Engineer: The target is the RNA chaperone Hfq from a Deltaproteobacteria bacterium.

Target sequence: MKKVETAGRAPIKLQEQFLNRMRRERIWVAVELTSGQRLFGHITGFDNFCVYLKGYGEEEHLIYKHSIAYITPAPEGEKGG

Starting minibinder: NPPPPTPAEAAENAENSREAAAFVRSSRRDARRFKALKLPPKDLALIRKVINKIQSMLDAEDHDFGGYVFGLGNLLDAAEEKVSQ

Structure prediction before any mutation:
Amino acid sequence: MKKVETAGRAPIKLQEQFLNRMRRERIWVAVELTSGQRLFGHITGFDNFCVYLKGYGEEEHLIYKHSIAYITPAPEGEKGG
Amino acid sequence: NPPPPTPAEAAENAENSREAAAFVRSSRRDARRFKALKLPPKDLALIRKVINKIQSMLDAEDHDFGGYVFGLGNLLDAAEEKVSQ
Repeated sequence: MKKVETAGRAPIKLQEQFLNRMRRERIWVAVELTSGQRLFGHITGFDNFCVYLKGYGEEEHLIYKHSIAYITPAPEGEKGG
Repeated sequence: NPPPPTPAEAAENAENSREAAAFVRSSRRDARRFKALKLPPKDLALIRKVINKIQSMLDAEDHDFGGYVFGLGNLLDAAEEKVSQ
């Protein structure tokens, strides 16, 4: 029942640097959700609660940050294989 | 082959690696606490998986760990919320 407001927080610099670089450089990414589902695309924006992902073709996703397990660069156009 | 990092880029990589390593250490303490507080096993396993991945990247001097650090932060925040209910 302990709240860790000051310790244990993810380094804001590392998070911001990553999201900004992926968006700015239009790097194709794989987003793994906590469900195990993977989504692919370019990060087009983000705010405090969400990441916006534009996939192949007309696909667009609004992804709640709480649903994200990790994000990693992926080969352009990858959709799982 | 990508060009070698400039001195400024190398300094930033080193600083980022130190911050990521500290975050891994803190996150392992959090994971131990969450286990004691009965966080569901599947949630705890995912947290540990991401922690271990970051450590693996640090060991390999792979500086592209930011997406895992970002995800770990979100996973820890969600876990904290669950155990507080």

Analyst: All structures and outcomes here come from prediction, and none has been measured.

Engineer: The first candidate is A20K, in the binder's first helix, where Ala20 only grazes target Leu14. How does it compare with the starting design, our reference?

Analyst: It is predicted to bind much more weakly. Lys20 packs on target Leu14, and binder Lys49 gains a salt bridge to target Glu32, but binder Asn16 and Glu19 lose their polar links to target Lys13. Binder Asn74 also shifts its packing from target Lys65 to His66. A long, positive side chain may disturb the arrangement around Lys13.

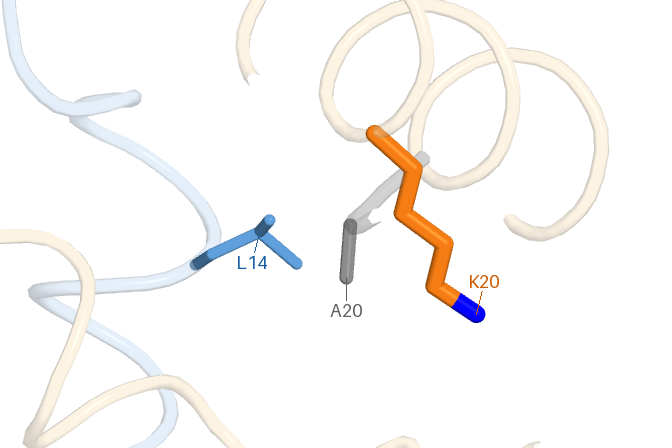
Close-up of A20K beside target Leu14, with the old side chain gray, the new one orange and target residues blue. These views use one predicted model apiece and draw its polar contacts as dashes; the text counts only contacts that most of the models share.

Engineer: What about V50I+F65L? Binder Val50, in helix 2, brushes target Ala69 and Tyr70, while binder Phe65, in helix 3, brushes target Leu14.

Analyst: The pair ranks far worse, and the prediction cannot place the binder reliably. Both swaps keep hydrophobic character, and the faint original contacts don't explain the loss. Packing within the binder might be involved.

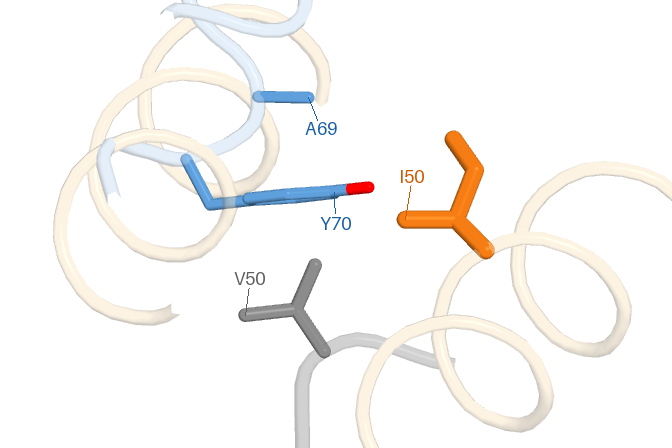
V50I, laid onto the reference pose, with target Ala69 and Tyr70.

Engineer: Take D64E+L75H. Binder Asp64, in a loop, forms a salt bridge with target Arg21, and binder Leu75, in helix 3, rests on target Ala69.

Analyst: These mutations are predicted to destabilize the complex severely, leaving no dependable pose. Glutamate keeps the charge but lengthens its reach, and histidine brings a polar ring to a nonpolar contact. Either could be responsible.

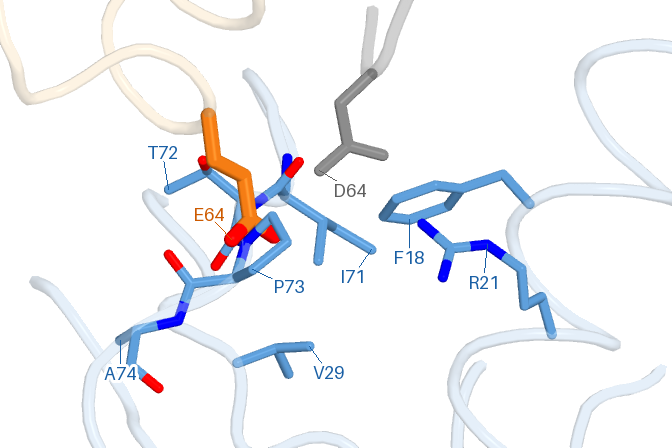
D64E, laid onto the reference pose, with target residues including Phe18, Arg21 and Ile71.

Engineer: How does F70V fare? Phe70, in the binder's third helix, lies against target Gln15, Leu19, Val51, Lys65, Ile68 and Ile71.

Analyst: It ranks about level with the reference and is not adopted. Val70 keeps only the contact with target Gln15. Giving up so much packing would ordinarily be costly, so the contacts don't account for this result.

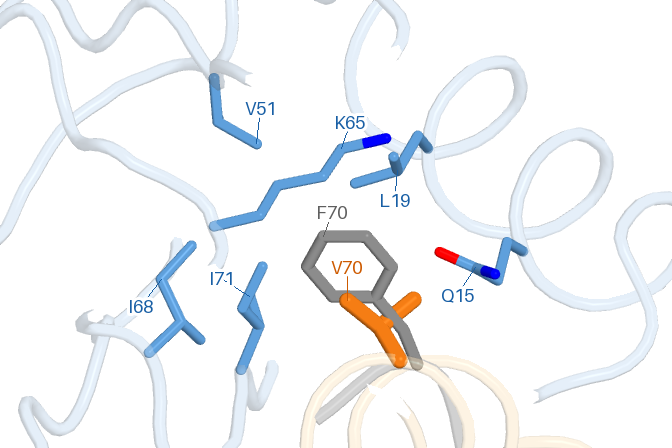
F70V with target Gln15, Leu19, Val51, Lys65, Ile68 and Ile71.

Engineer: Next is L46V, in helix 2. The binder's leucine sits against target Thr34 and Ala69.

Analyst: That candidate comes out far behind in the prediction. Val46 makes no lasting contact with the target, and the backbone hydrogen bond between binder Gly67 and target Ile71 disappears. Valine is still hydrophobic, but probably too short to reach the patch.

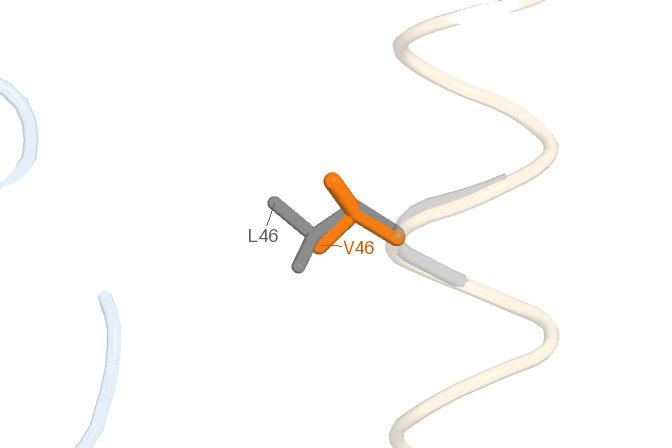
L46V, with the reference binder laid onto the candidate's pose.

Engineer: And F23Q+K49L? Binder Phe23, in helix 1, covers the target loop from Gly8 to Pro11. Binder Lys49, in helix 2, lightly meets target Glu32 and Tyr70.

Analyst: Together they are predicted to impair binding. Gln23 hydrogen-bonds to the backbone of target Arg9 and Ala10 but packs only on Ala10, and Leu49 has no persistent target contact. The new hydrogen bonds may not repay the lost aromatic surface, though the lysine's removal could also matter.

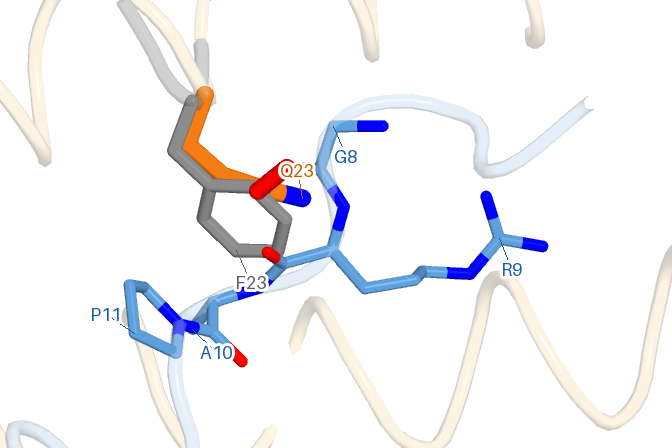
F23Q with target Gly8, Arg9, Ala10 and Pro11.

Engineer: What happens with A78V? Ala78, in the binder's third helix, just reaches target His66.

Analyst: It is predicted to bind more tightly and becomes the reference. Val78 packs against target His66, although binder Tyr68 loses contact with target Thr72. The extra methyl groups plausibly fill a gap beside the histidine ring without adding charge.

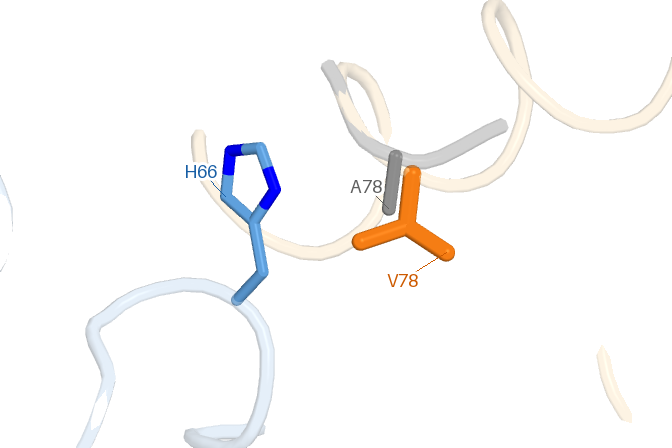
A78V beside target His66.

Engineer: With Val78 in place, consider F23Y+G67L. Binder Phe23 lies on target Arg9, Ala10 and Pro11, and binder Gly67, in helix 3, shares a backbone hydrogen bond with target Ile71.

Analyst: This ranks far worse, and no clear binding pose emerges. I suspect the leucine, since glycine's lack of a side chain lets backbones approach closely. The hydroxyl added at binder position 23 cannot be cleared, however.

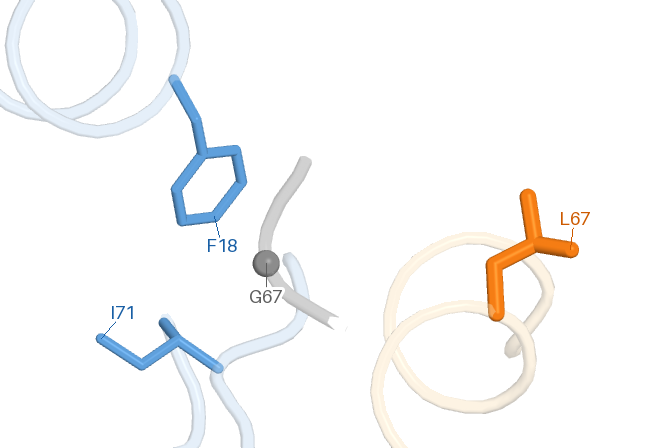
G67L, laid onto the reference pose, with target Phe18 and Ile71.

Engineer: What does L46S do to the binder leucine that contacts target Thr34 and Ala69?

Analyst: The predicted complex is strongly destabilized. Ser46 holds no stable target contact, even as binder Tyr68 regains target Thr72. Both valine and serine lose this patch, which suggests that leucine's nonpolar reach is what counts.

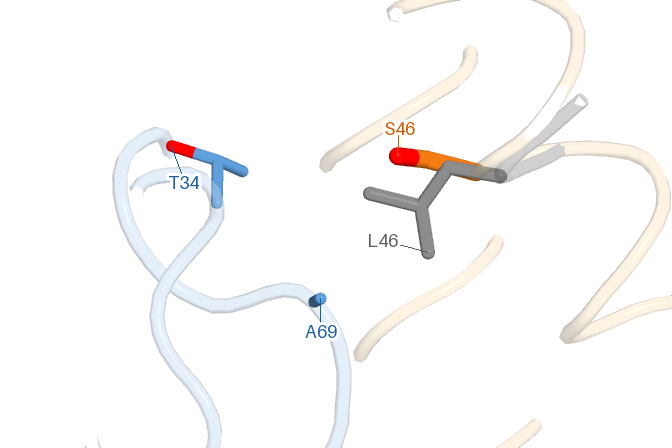
L46S with target Thr34 and Ala69.

Engineer: Now R33D+N74Q. Binder Arg33, in helix 1, sits near the similarly charged target Arg9. Binder Asn74, in helix 3, packs on target Lys65 and hydrogen-bonds to its backbone.

Analyst: The candidate falls far behind in the prediction, with its placement uncertain. Reversing the charge near target Arg9 looks helpful on paper, but any benefit is hidden. Glutamine may be too long for the backbone hydrogen bond, or aspartate may unsettle the binder's helix.

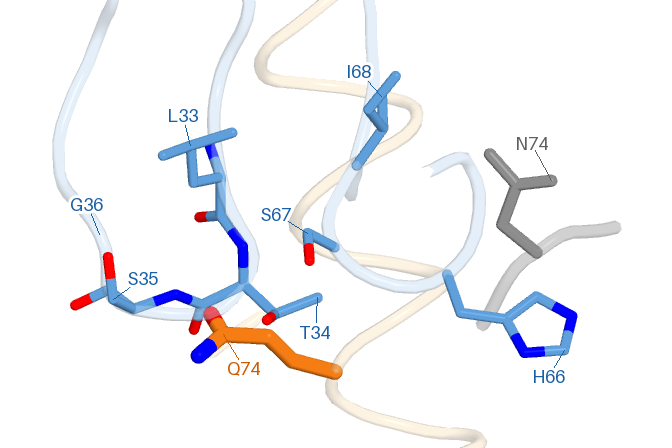
N74Q, laid onto the reference pose, with target residues including Thr34, His66, Ser67 and Ile68.

Engineer: How about V69L, in helix 3? The binder's valine packs against target Leu14.

Analyst: Much weaker binding is predicted. Leu69 keeps target Leu14 and adds Ala10, and binder Tyr68 picks up target Thr72 again. Those contacts offer no explanation, though the larger side chain might crowd an already snug site.

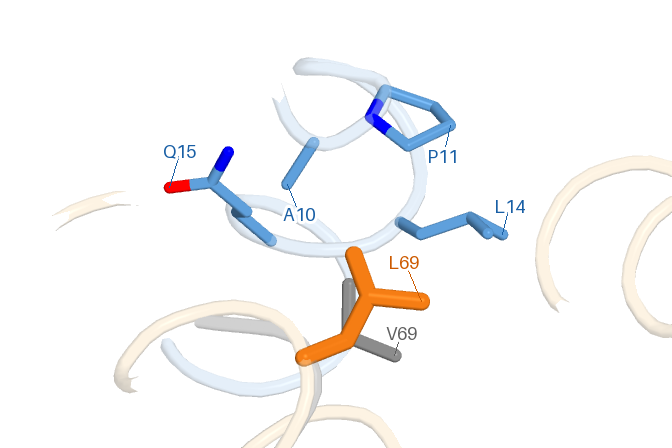
V69L with target Ala10, Pro11, Leu14 and Gln15.

Engineer: Then there is Y68V, next door, where binder Tyr68 lies against target Tyr70.

Analyst: It ranks far worse than the reference. Val68 still touches target Tyr70, binder Lys53 now packs there too, and binder Leu76 meets target Gly8. A small branched side chain probably cannot replace the broad contact between aromatic rings.

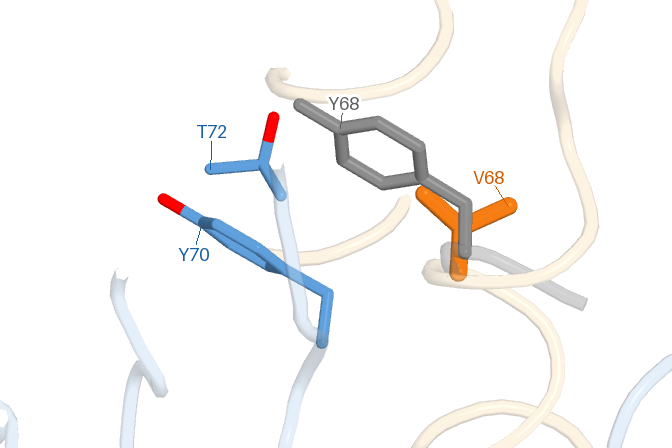
Y68V with target Tyr70 and Thr72.

Engineer: What of N16Q+D64L? Binder Asn16, in helix 1, hydrogen-bonds to target Lys13 and Gln17 and packs on Leu14. Binder Asp64 pairs with target Arg21.

Analyst: They are predicted to impair binding greatly, and the pose is too uncertain to read. Leucine cannot form the salt bridge, and glutamine may overshoot asparagine's partners. Like glutamate earlier, leucine at binder position 64 comes with another mutation, so the aspartate's own worth is unresolved.

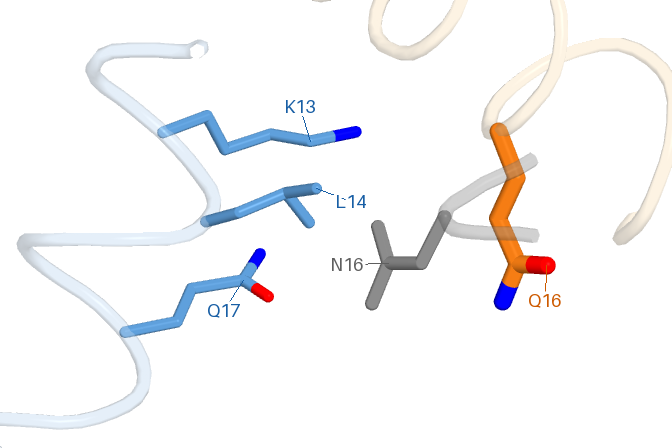
N16Q, laid onto the reference pose, with target Lys13, Leu14 and Gln17.

Engineer: Consider E12K+A20R, both in the binder's first helix. Glu12 hydrogen-bonds to target Gln17, and Ala20 skims target Leu14.

Analyst: The prediction puts this pair far behind and gives no trustworthy pose. Both mutations add positive charge near target Lys13, so repulsion is plausible. That fits A20K, although bulk at binder position 20 would fit too.

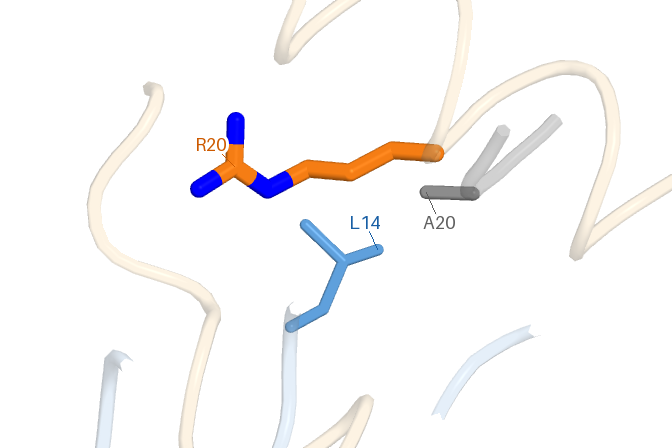
A20R beside target Leu14.

Engineer: How does G67F+E81Q do? Both are in helix 3, where binder Gly67 bonds to the backbone of target Ile71 and binder Glu81 has slight contact with target His66.

Analyst: It ranks far worse, without a settled position on the target. As with leucine, a bulky side chain at binder position 67 could force the backbones apart. That remains an inference, because neither glycine replacement appears alone.

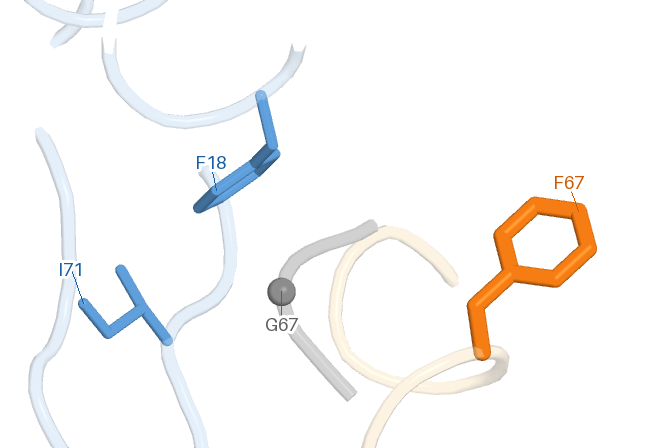
G67F, laid onto the reference pose, with target Phe18 and Ile71.

Engineer: What about E19I+E61K? Binder Glu19, in helix 1, forms a salt bridge with target Lys13. Binder Glu61 is in a loop, without regular target contact.

Analyst: The pair is predicted to improve binding and is carried forward as the reference. Ile19 packs on target Pro11 and Leu14, binder Tyr68 recovers target Thr72, and Lys61 still makes no consistent target contact. Covering that nonpolar patch may be worth more than an exposed salt bridge, but the charge reversal at position 61 could contribute.

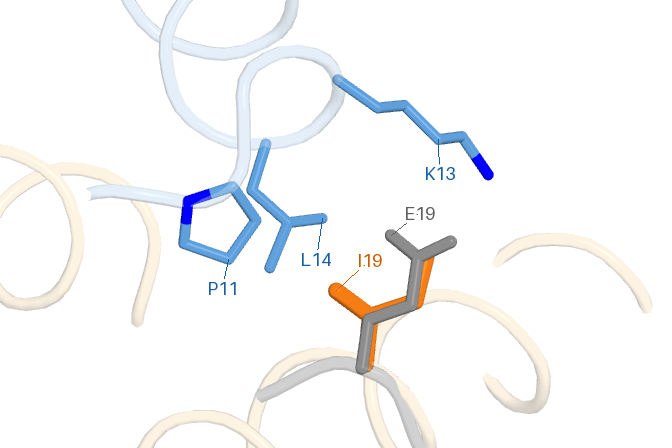
E19I with target Pro11, Lys13 and Leu14.

Engineer: And G66L+L75N, in helix 3? Binder Gly66 is at the edge of contact with target Phe18, and binder Leu75 rests on target Ala69.

Analyst: This candidate is predicted to bind more weakly. Leu66 packs on target Leu14, Gln17 and Phe18, Asn75 hydrogen-bonds to the backbone of target Ala69, and binder Phe70 gains target Phe18. However, binder Glu12 loses a salt bridge to target Lys13, and binder Asn16 loses its hydrogen bonds to target Lys13 and Gln17. The added bulk may displace helix 1, or binder position 75 may need a nonpolar residue, as the earlier histidine also hints.

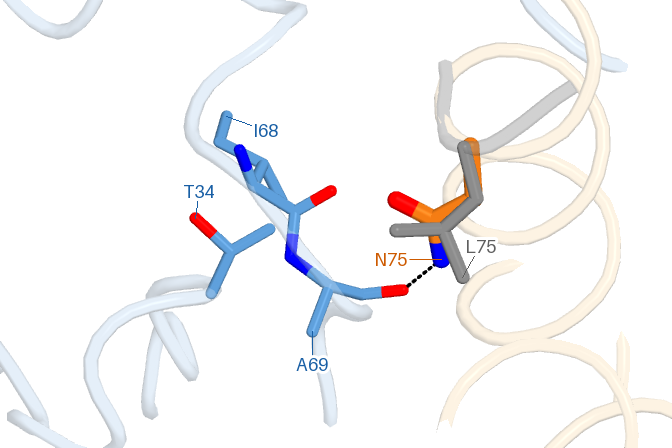
L75N with target Thr34, Ile68 and Ala69.

Engineer: Which design is best overall?

Analyst: The one carrying E19I+E61K+A78V. It ranks far better than the start, and its interface is predicted with confidence.

Final sequence: NPPPPTPAEAAENAENSRIAAAFVRSSRRDARRFKALKLPPKDLALIRKVINKIQSMLDAKDHDFGGYVFGLGNLLDVAEEKVSQ

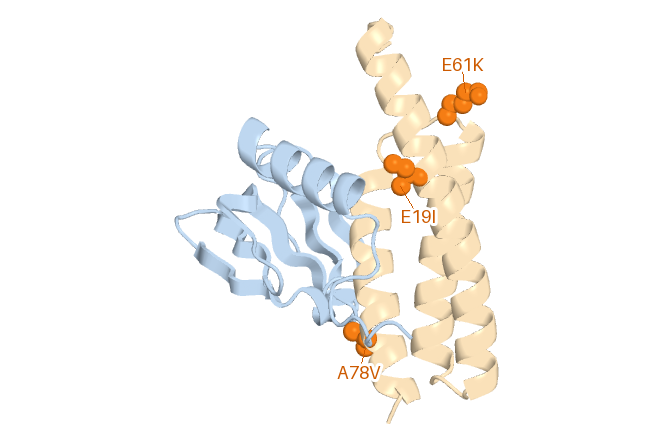
The whole final complex, with the target pale blue, the binder pale orange and the side chains that differ from the start as orange spheres.

Engineer: So what does this target want from a binder?

Analyst: The predictions favor well-fitted nonpolar side chains. The clearest cases, from single mutations, are binder Leu46 on target Thr34 and Ala69, binder Tyr68 on target Tyr70, binder Val69 on target Leu14 and binder Val78 on target His66. Paired mutations give softer support to binder Ile19 and Phe23 around target Pro11, and to binder Leu75 on target Ala69. Binder Phe70 packs widely, yet valine does about as well there.

The favored design also keeps polar links from binder Glu12 and Asn16 to target Lys13 and Gln17, from binder Asp64 to target Arg21, and from binder Asn74 to the backbone of target Lys65. Binder Gly67 bonds to the backbone of target Ile71, and binder Asp30 and Glu80 offer negative charge to target Arg9. None of these is tested in isolation.

On the binder, the predictions argue against shortening Leu46 or Tyr68, enlarging Val69, or putting a long positive residue at position 20. More tentatively, they disfavor bulk at Gly66 and Gly67 and longer amides at Asn16 and Asn74. They favor added packing where it fills a gap and spares the hydrogen bonds that binder Asn16 makes to the target.